# Refining a nanobody against an archaeal DsrE family protein

The nanobody in this study covered a patch of helices, strands and loops on its target, an archaeal DsrE family protein. All structures and binding changes described here were predicted by computation, and none was observed experimentally.

Target sequence: MCGKLLVVILSGDDQYKVQWGLRLALNSYRHPYGEKLVDDVKVLLFGLGCSIVNPKMPYYEKFKERINALTDASVEVATCVSIVKQINLEEESKVLGIKLVHASVYTSQCVSEGYTIMTF

Starting nanobody: QVQLVESGGGLVQAEGSLRLSCLVSGDVHRVLFMGWYRQAPGKQREFVARIWSDGDKYYADSVRGRFTISKDNSKKTLYLQMGSLQPEDTAVYYCRLPAGRAYWGQGTQVTVSS

The two are predicted to dock like this:
């Protein structure tokens, strides 16, 4: 039994936290030496984390690269639909293969399914 | 091993319709979504439509209301119904499936004449 991880990206204004949170999510699911360390990993963009898909951000290309690596590895990346609509980033999120969810419902489902939550 | 084969492209007049198919073969595990992308001459490949494993559908703004993505799990086939086609829809259309790694088809040409 390897467990399940939900990585929540909250600090969208801190590129260090964003990049390490996304790296941890990928490496926990697909270790560089090919071992799968946990049974499932999910990523939720929430709060300021919803803004990392803004093409005008200075680190956008790096964030985009990390999100693509996650989805290619079959790690689900989700974002809060209410926030992205309010800040007009709904289309940008869809283009990047990010699932639009109601954050309270999504996190509650992860808790009920036994996900351990880490925030960045 | 996973293989994706697109079909259904061709030449069509503006305002016409086409239905693209993508046949998925091989042993597929843990699929988050399947999608269609397109690449026009001299342009970068762009997202067109996505269907998630739970049935949710997303569309690029440029095609919303004109295109419909669907799937038939019994036939292991992804579809893109394209209506109200315009010359700017001319492109090679690709299906994509991320399943541990990204899988792409070889593409099918769609040409819309005015």
């Amino acid at each position: 039994m390897c467990g399940k991880l939900l990585v929540v990206i909250l600090s969208g204004d801190d590129q260090y936290k964003v990049q390490w949170g996304l790296r941890l999510a990928l490496n926990s699911y697909r270790h560089p030496y090919g071992e799968k360390l946990v049974d499932d990993v999910k990523v939720l963009l929430f709060g300021l984390g919803c803004s990392i898909v803004n093409p005008k951000m200075p680190y956008y290309e790096k964030f985009k690269e990390r999100i693509n690596a996650l989805t290619d590895a079959s790690v689900e990346v989700a974002t809060c639909v209410s926030i992205v609509k309010q800040i007009n980033l709904e289309e940008e999120s869809k283009v990047l293969g990010i699932k639009l969810v109601h954050a309270s419902v999504y996190t509650s489902q992860c808790v009920s399914e036994g996900y351990t939550i880490m925030t960045f | 091993q996973v293989q994706l084969v697109e079909s259904g492209g061709g030449l069509v007049q503006a305002e016409g319709s086409l239905r693209l198919s993508c046949l998925v073969s091989g042993d597929v595990h843990r699929v988050l979504f399947m999608g269609w992308y397109r690449q026009a001459p001299g342009k970068q490949r762009e997202f067109v439509a996505r269907i998630w494993s739970d049935g949710d559908k997303y569309y690029a703004d440029s095609v919303r209301g004109r295109f419909t993505i669907s799937k038939d799990n019994s036939k292991k086939t992804l579809y893109l119904q394209m209506g109200s086609l315009q010359p700017e829809d001319t492109a090679v259309y690709y299906c994509r499936l991320p399943a541990g790694r990204a899988y792409w088809g070889q593409g099918t040409q769609v040409t819309v004449s005015s």

Residues are numbered sequentially along each chain, without an antibody numbering scheme. At the outset, the binder's CDR3 lay against target D72 and S74, while CDR1 reached Y29, D40, T71 and S74 through E76. CDR2 and the nearby framework covered the target's stretch from E91 to L100. Each mutant was built from, and compared with, the current lead, meaning the best design up to that point.

## 1. R30Q/G100I

Mutant R30Q/G100I was predicted to be strongly affinity-lowering. Binder R30 had formed a salt bridge with target D40 and hydrogen bonds with Y29 and S74, while the backbone of G100 bonded to S74. The mutant could not be placed reliably on the target, so neither change could be singled out. The starting design remained the lead.

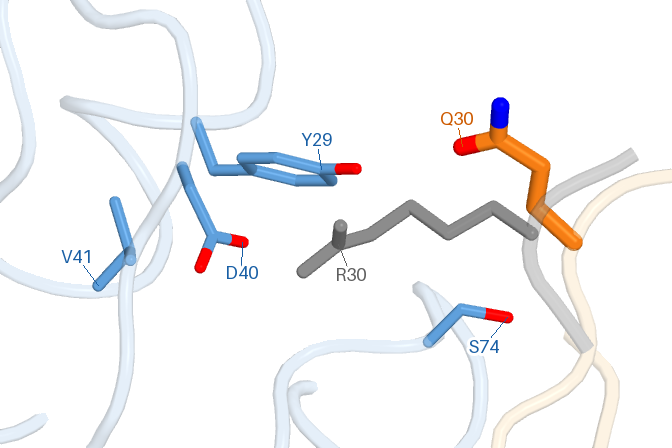
R30Q near target Y29, D40, V41 and S74, with the old side chain in gray, the new one in orange and target residues in blue. These views use one predicted model apiece and draw its polar contacts as dashes; some don't hold up in repeat predictions, and the text doesn't count them.

## 2. P98T

The story with P98T was that it bound better in the model. In CDR3, proline had rested against target D72, and threonine touched both D72 and S74. Binder A99 gained a backbone hydrogen bond to S74, although binder R30 lost its packing there. Removing the proline ring may have let the loop settle more favorably. This mutant became the lead.

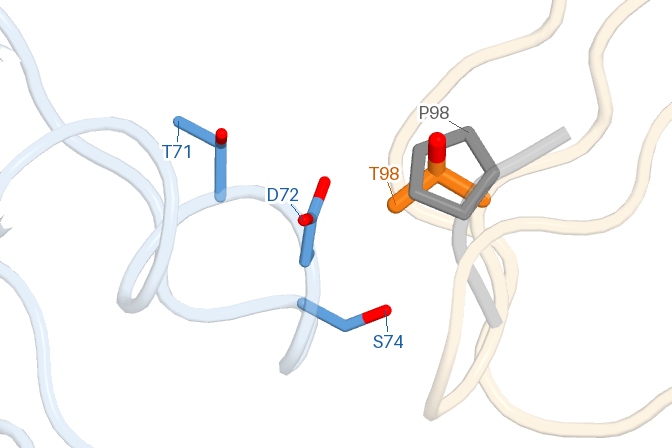
P98T with target T71, D72 and S74.

## 3. Y58N/T98N

When Y58N/T98N was applied, predicted binding went up. In CDR2, Y58 had touched target K94, K99 and L100 and bonded to the L100 backbone, whereas N58 kept only the K94 contact. N98 traded packing for hydrogen bonds to S74 and the T71 backbone, a natural role for an amide. Binder F33 gained contact with T71, and binder R30 lost its bond to Y29. Both changes were carried forward, their separate contributions unknown.

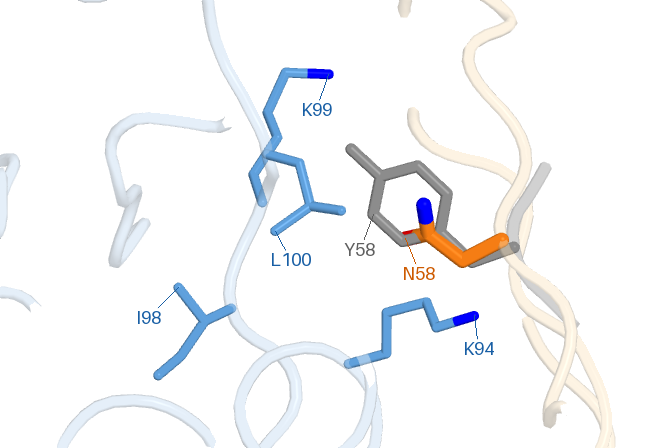
Y58N among target K94, I98, K99 and L100.

## 4. R30H/D54R

Taken as a pair, R30H/D54R appeared to disfavor binding in the model. Binder R30 by now only grazed target D39, and histidine found no consistent partner. D54R removed a CDR2 salt bridge to target K99 and put a positive charge in place of the negative one, a plausible cause of the decline. The pair was dropped.

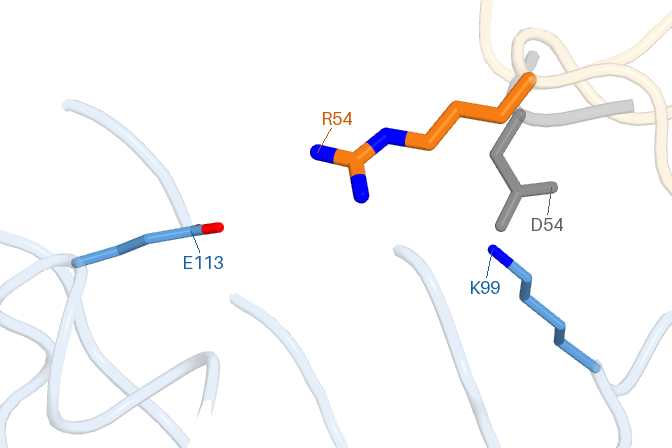
D54R shown with target K99 and E113.

## 5. R101V

Judged against the current lead, R101V had a much looser predicted hold on the target. Arginine and valine alike only brushed target D72 and S74. Binder F33 lost its contact with T71, while binder R30 regained its bond to Y29. These small shifts did not explain so large a drop, and R101 stayed.

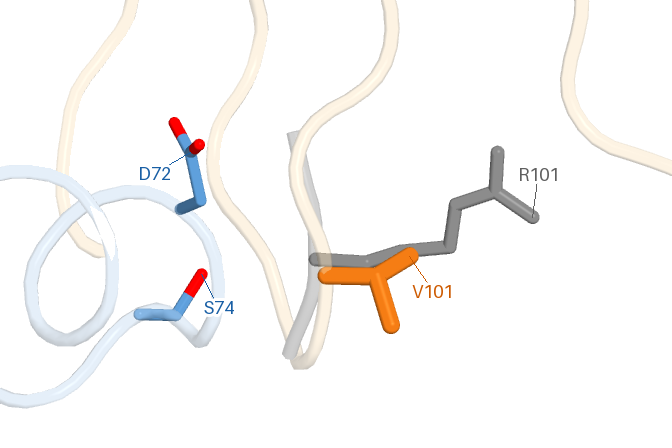
R101V beside target D72 and S74.

## 6. G100A

G100A was classed as strongly affinity-lowering in the prediction. The glycine backbone had hydrogen-bonded to target S74, but alanine merely skimmed A73 and S74. Since one added methyl group was enough, this part of CDR3 probably needed glycine's small size or backbone freedom. That would also fit mutant 1, which carried isoleucine here. Glycine was kept.

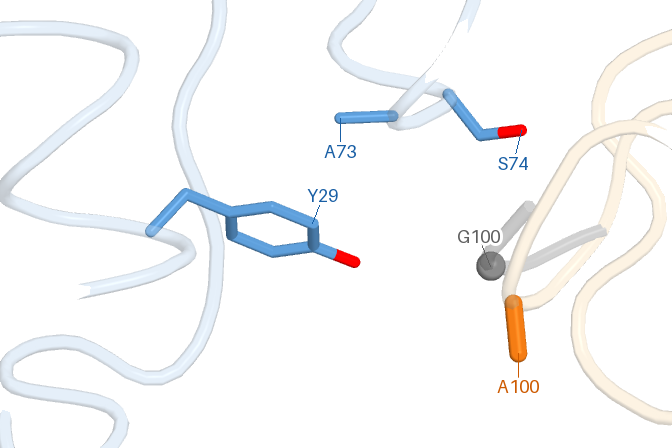
G100A with target Y29, A73 and S74.

## 7. N58Y/A102Q

N58Y/A102Q turned out to bind far worse in the model. Tyrosine kept the contact with target K94 and restored the bond to the L100 backbone. Q102 still touched target D72 but lacked alanine's backbone-to-backbone hydrogen bond with it. Binder Y59 and D61 also lost their bonds to K94, and A99 its bond to S74. With losses on both sides of the interface, the pair was discarded.

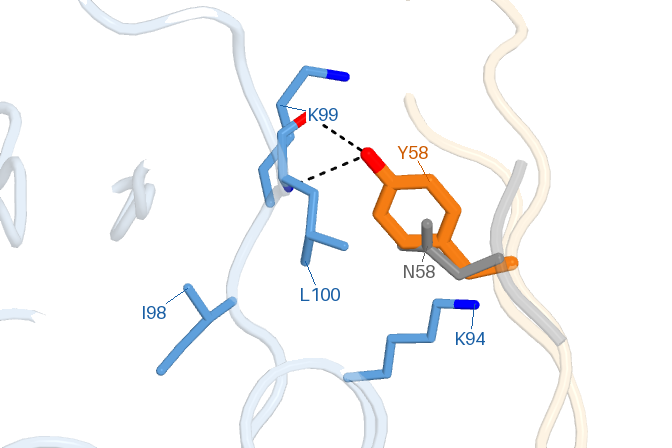
N58Y with target K94, I98, K99 and L100.

## 8. R30K/N58E

With R30K/N58E in place, predicted binding fell steeply. Unlike the loosely engaged arginine, K30 formed a salt bridge with target D40 and bonded to Y29 and the D39 backbone, though it sat near the like-charged K36. E58 exchanged the K94 contact for a bond to the L100 backbone. Binder F33 lost contact with T71, and D61 with E91. The new bonds evidently did not compensate, and the lead was unchanged.

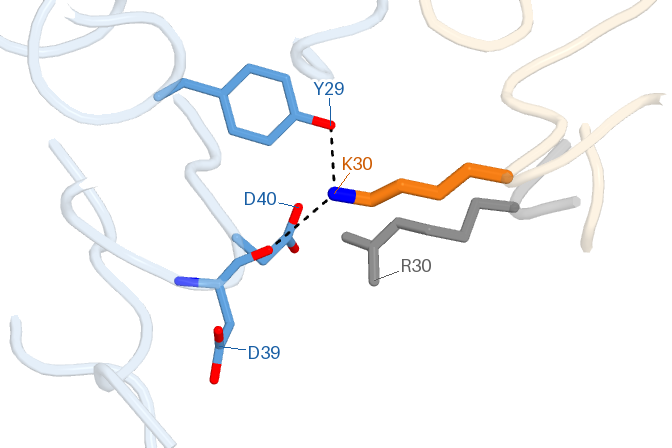
R30K facing target Y29, D39 and D40.

## 9. R30Y/D54Q

Together, R30Y/D54Q appeared to weigh heavily against predicted binding, and the model found no dependable arrangement for the complex. Binder R30 had been marginal, but D54 had paired with target K99, and neutral glutamine cannot form a salt bridge. That loss may have contributed, as in mutant 4, though position 30 changed both times. Neither change was retained.

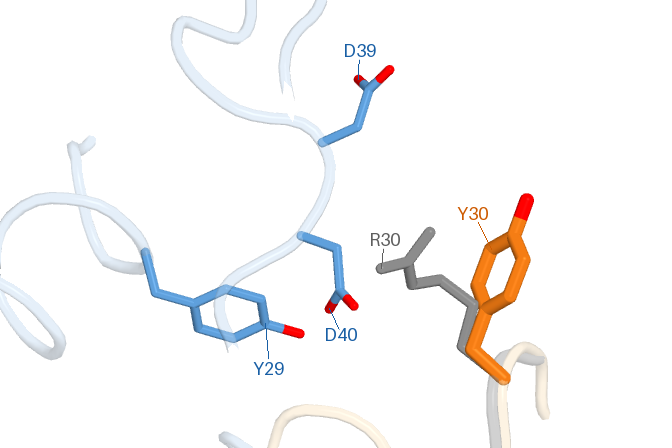
R30Y laid onto the earlier design's pose, with target Y29, D39 and D40.

## 10. R30I/L32H

Relative to the current lead, the modelled grip of R30I/L32H was looser. I30 gave up arginine's faint contact with target D39 and found no lasting replacement. H32 preserved leucine's packing against target S74 and E76 and added a hydrogen bond to E76, while binder F33 lost contact with T71. The contacts offered no clear explanation, and the mutant was set aside.

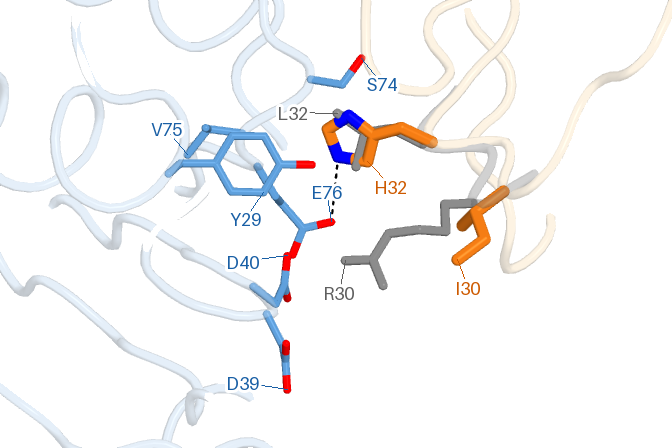
L32H and R30I with target Y29, D39, D40, S74, V75 and E76.

## 11. N98Y

The prediction marked N98Y as sharply affinity-lowering. Asparagine had bonded to target S74 and the T71 backbone, and with tyrosine no trustworthy complex emerged. Proline, threonine and asparagine had all been accommodated here, suggesting that the aromatic ring was too large for the space. N98 was retained.

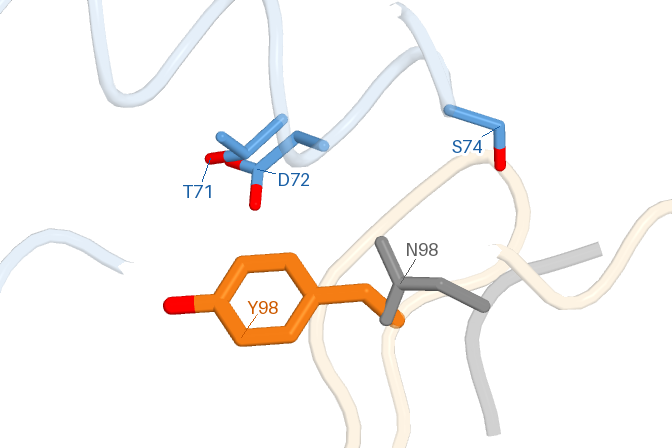
N98Y next to target T71, D72 and S74.

## 12. R30E/L32K

As for R30E/L32K, it was predicted to bind better. Leucine had lain against target S74 and E76, whereas K32 formed a salt bridge with D40 and bonded to the S74 backbone. Position 30 went from grazing target D39 to grazing K36. Binder N98 gained a bond to the D72 backbone, and F33 lost contact with T71.

Lysine's long, positive side chain suited the acidic D40, and glutamate may have suited the basic K36, but neither change was tested alone. This mutant became the lead.

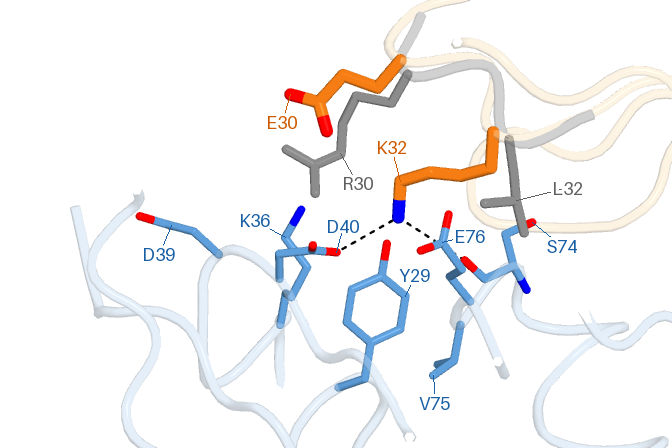
L32K and R30E with target Y29, K36, D39, D40, S74, V75 and E76.

## 13. R50Y

Once R50Y was introduced, computed binding dropped sharply. In CDR2, arginine had touched target G97 and hydrogen-bonded to the K94 backbone, and tyrosine kept only the G97 contact. Binder F33 picked up T71 and S74, and W52 traded G97 for E76, while K32 lost its bond to S74. The rigid ring seemed to disturb its neighbors without replacing arginine's bond, so it was not adopted.

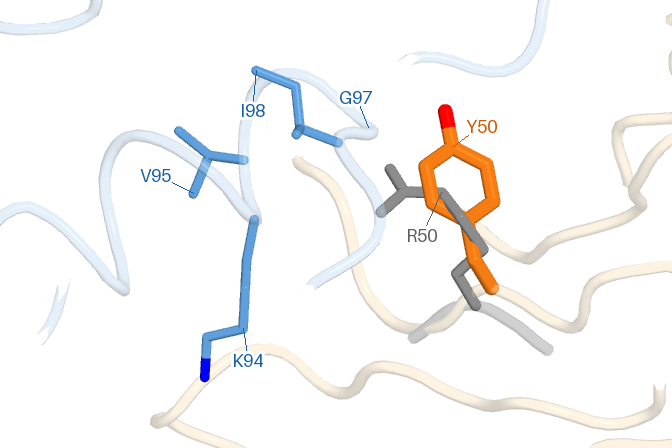
R50Y with target K94, V95, G97 and I98.

## 14. R50Q

On its own, R50Q appeared to disfavor binding strongly in the model, which could not settle on a convincing complex. Glutamine can donate hydrogen bonds but is shorter than arginine and uncharged. Together with R50Y, this suggested that the bond to the target's K94 backbone depended on arginine's reach or charged tip. R50 stayed.

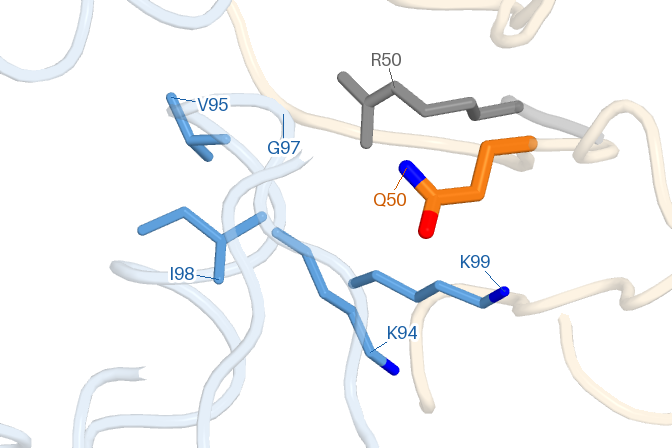
R50Q with target K94, V95, G97, I98 and K99.

## 15. D54E/R101I

Compared with the current lead, D54E/R101I had a far weaker predicted hold. D54 had formed a salt bridge with target K99, and the R101 backbone had bonded to S74. The mutant's position on the target was too uncertain to read contacts from. Glutamate preserved the charge, and isoleucine resembled the valine of mutant 5, so position 101 was a reasonable suspect, though unproven. Both changes were dropped.

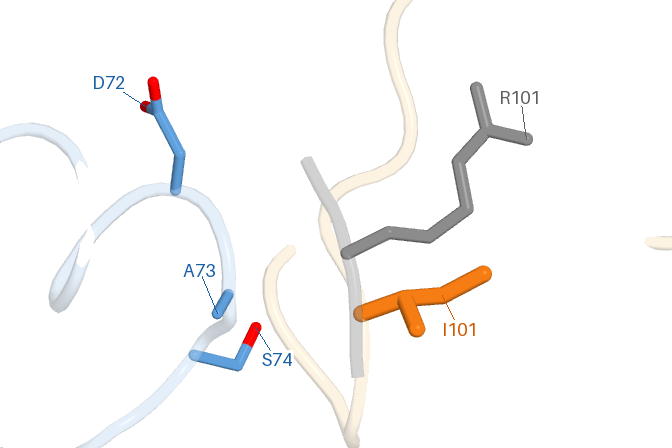
R101I near target D72, A73 and S74.

## 16. R96P

R96P was predicted to lower affinity severely and yielded no credible binding geometry. Arginine, at the base of CDR3, had formed a salt bridge with target D72. Proline removes both the charge and the backbone NH, so it could have broken that pairing, distorted the loop, or both. The lead kept R96.

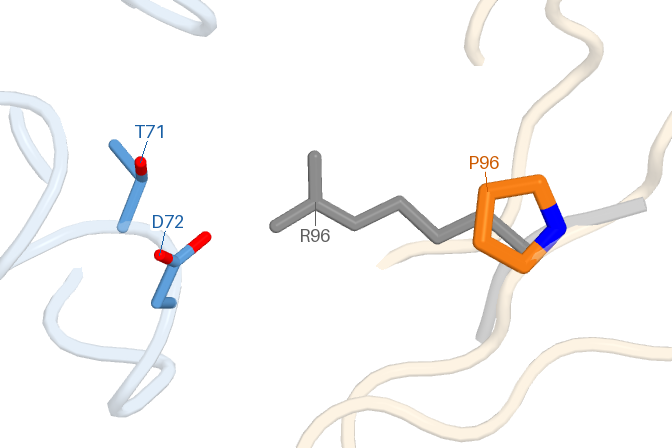
R96P laid onto the earlier design's pose, with target T71 and D72.

## 17. R50Y/D56E

The verdict on R50Y/D56E was much poorer predicted binding. Y50 again touched target G97 without bonding to the K94 backbone, and E56 leaned on K99 as aspartate had. Binder W52 lost contact with G97, and N98 lost its bonds to D72 and S74. D56E thus did not rescue R50Y, and the pair was discarded.

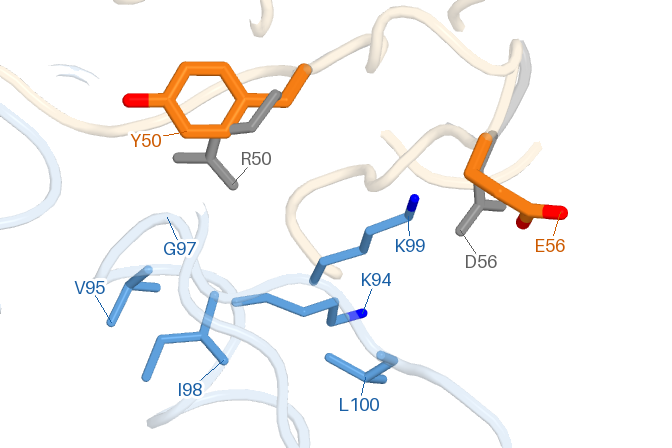
R50Y and D56E with target K94, V95, G97, I98, K99 and L100.

## 18. N58Y/R101N

Applying N58Y/R101N sent predicted binding far down. Tyrosine extended position 58's contact from target K94 to K99 and L100, while N101 swapped a backbone bond to S74 for a hydrogen bond to the target's R30. Binder N98 lost its bond to D72. As in mutant 7, Y59 and D61 lost their bonds to K94, hinting that tyrosine interfered with them, although both mutants also altered CDR3. The lead stood.

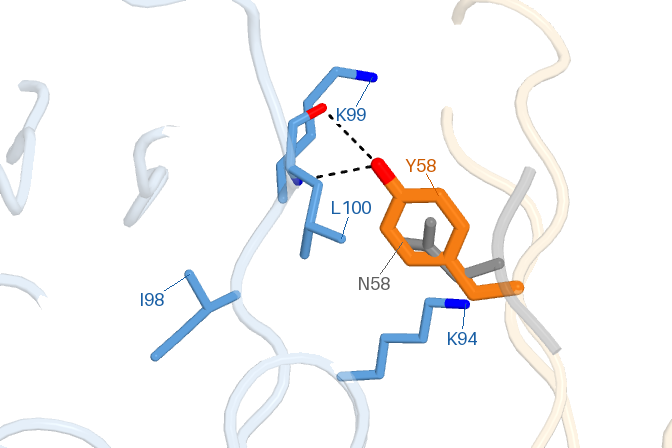
N58Y set against target K94, I98, K99 and L100.

## The final design and what the target wanted

The best design was mutant 12, which differed from the start by R30E/L32K/Y58N/P98N. It was predicted to bind far better than the starting nanobody, and its interface was modelled with confidence.

Final nanobody: QVQLVESGGGLVQAEGSLRLSCLVSGDVHEVKFMGWYRQAPGKQREFVARIWSDGDKNYADSVRGRFTISKDNSKKTLYLQMGSLQPEDTAVYYCRLNAGRAYWGQGTQVTVSS

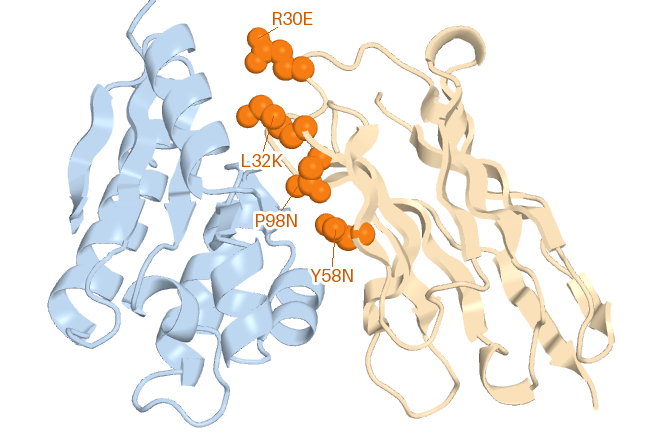
The whole final complex, with the target in pale blue, the binder in pale orange and the side chains that differ from the start as orange spheres.

Around target T71 through S74, the predictions favored a close-fitting CDR3: positive R96 opposite D72, compact polar N98, and backbone hydrogen bonds from A99 through A102. They favored keeping G100 and R101, although the role of the R101 side chain remained unexplained. In CDR1, they preferred K32 reaching target D40, paired with E30 near K36.

Along the target's E91 to K99 stretch, the predictions favored R50 bonding to the K94 backbone and acidic D54 opposite K99. The smaller N58 accompanied bonds from binder Y59 and D61 to K94. Aromatic F47 and W52 supplied packing throughout but were never varied.

The predictions argued most directly against bulk at binder position 98, even a methyl group at 100, proline at 96, valine at 101, and tyrosine or glutamine at 50. Removing the charge at 54 and restoring tyrosine at 58 also fared poorly, but only in paired changes. Extra contacts at one position were a poor guide to predicted affinity, since they often came with losses elsewhere in the interface.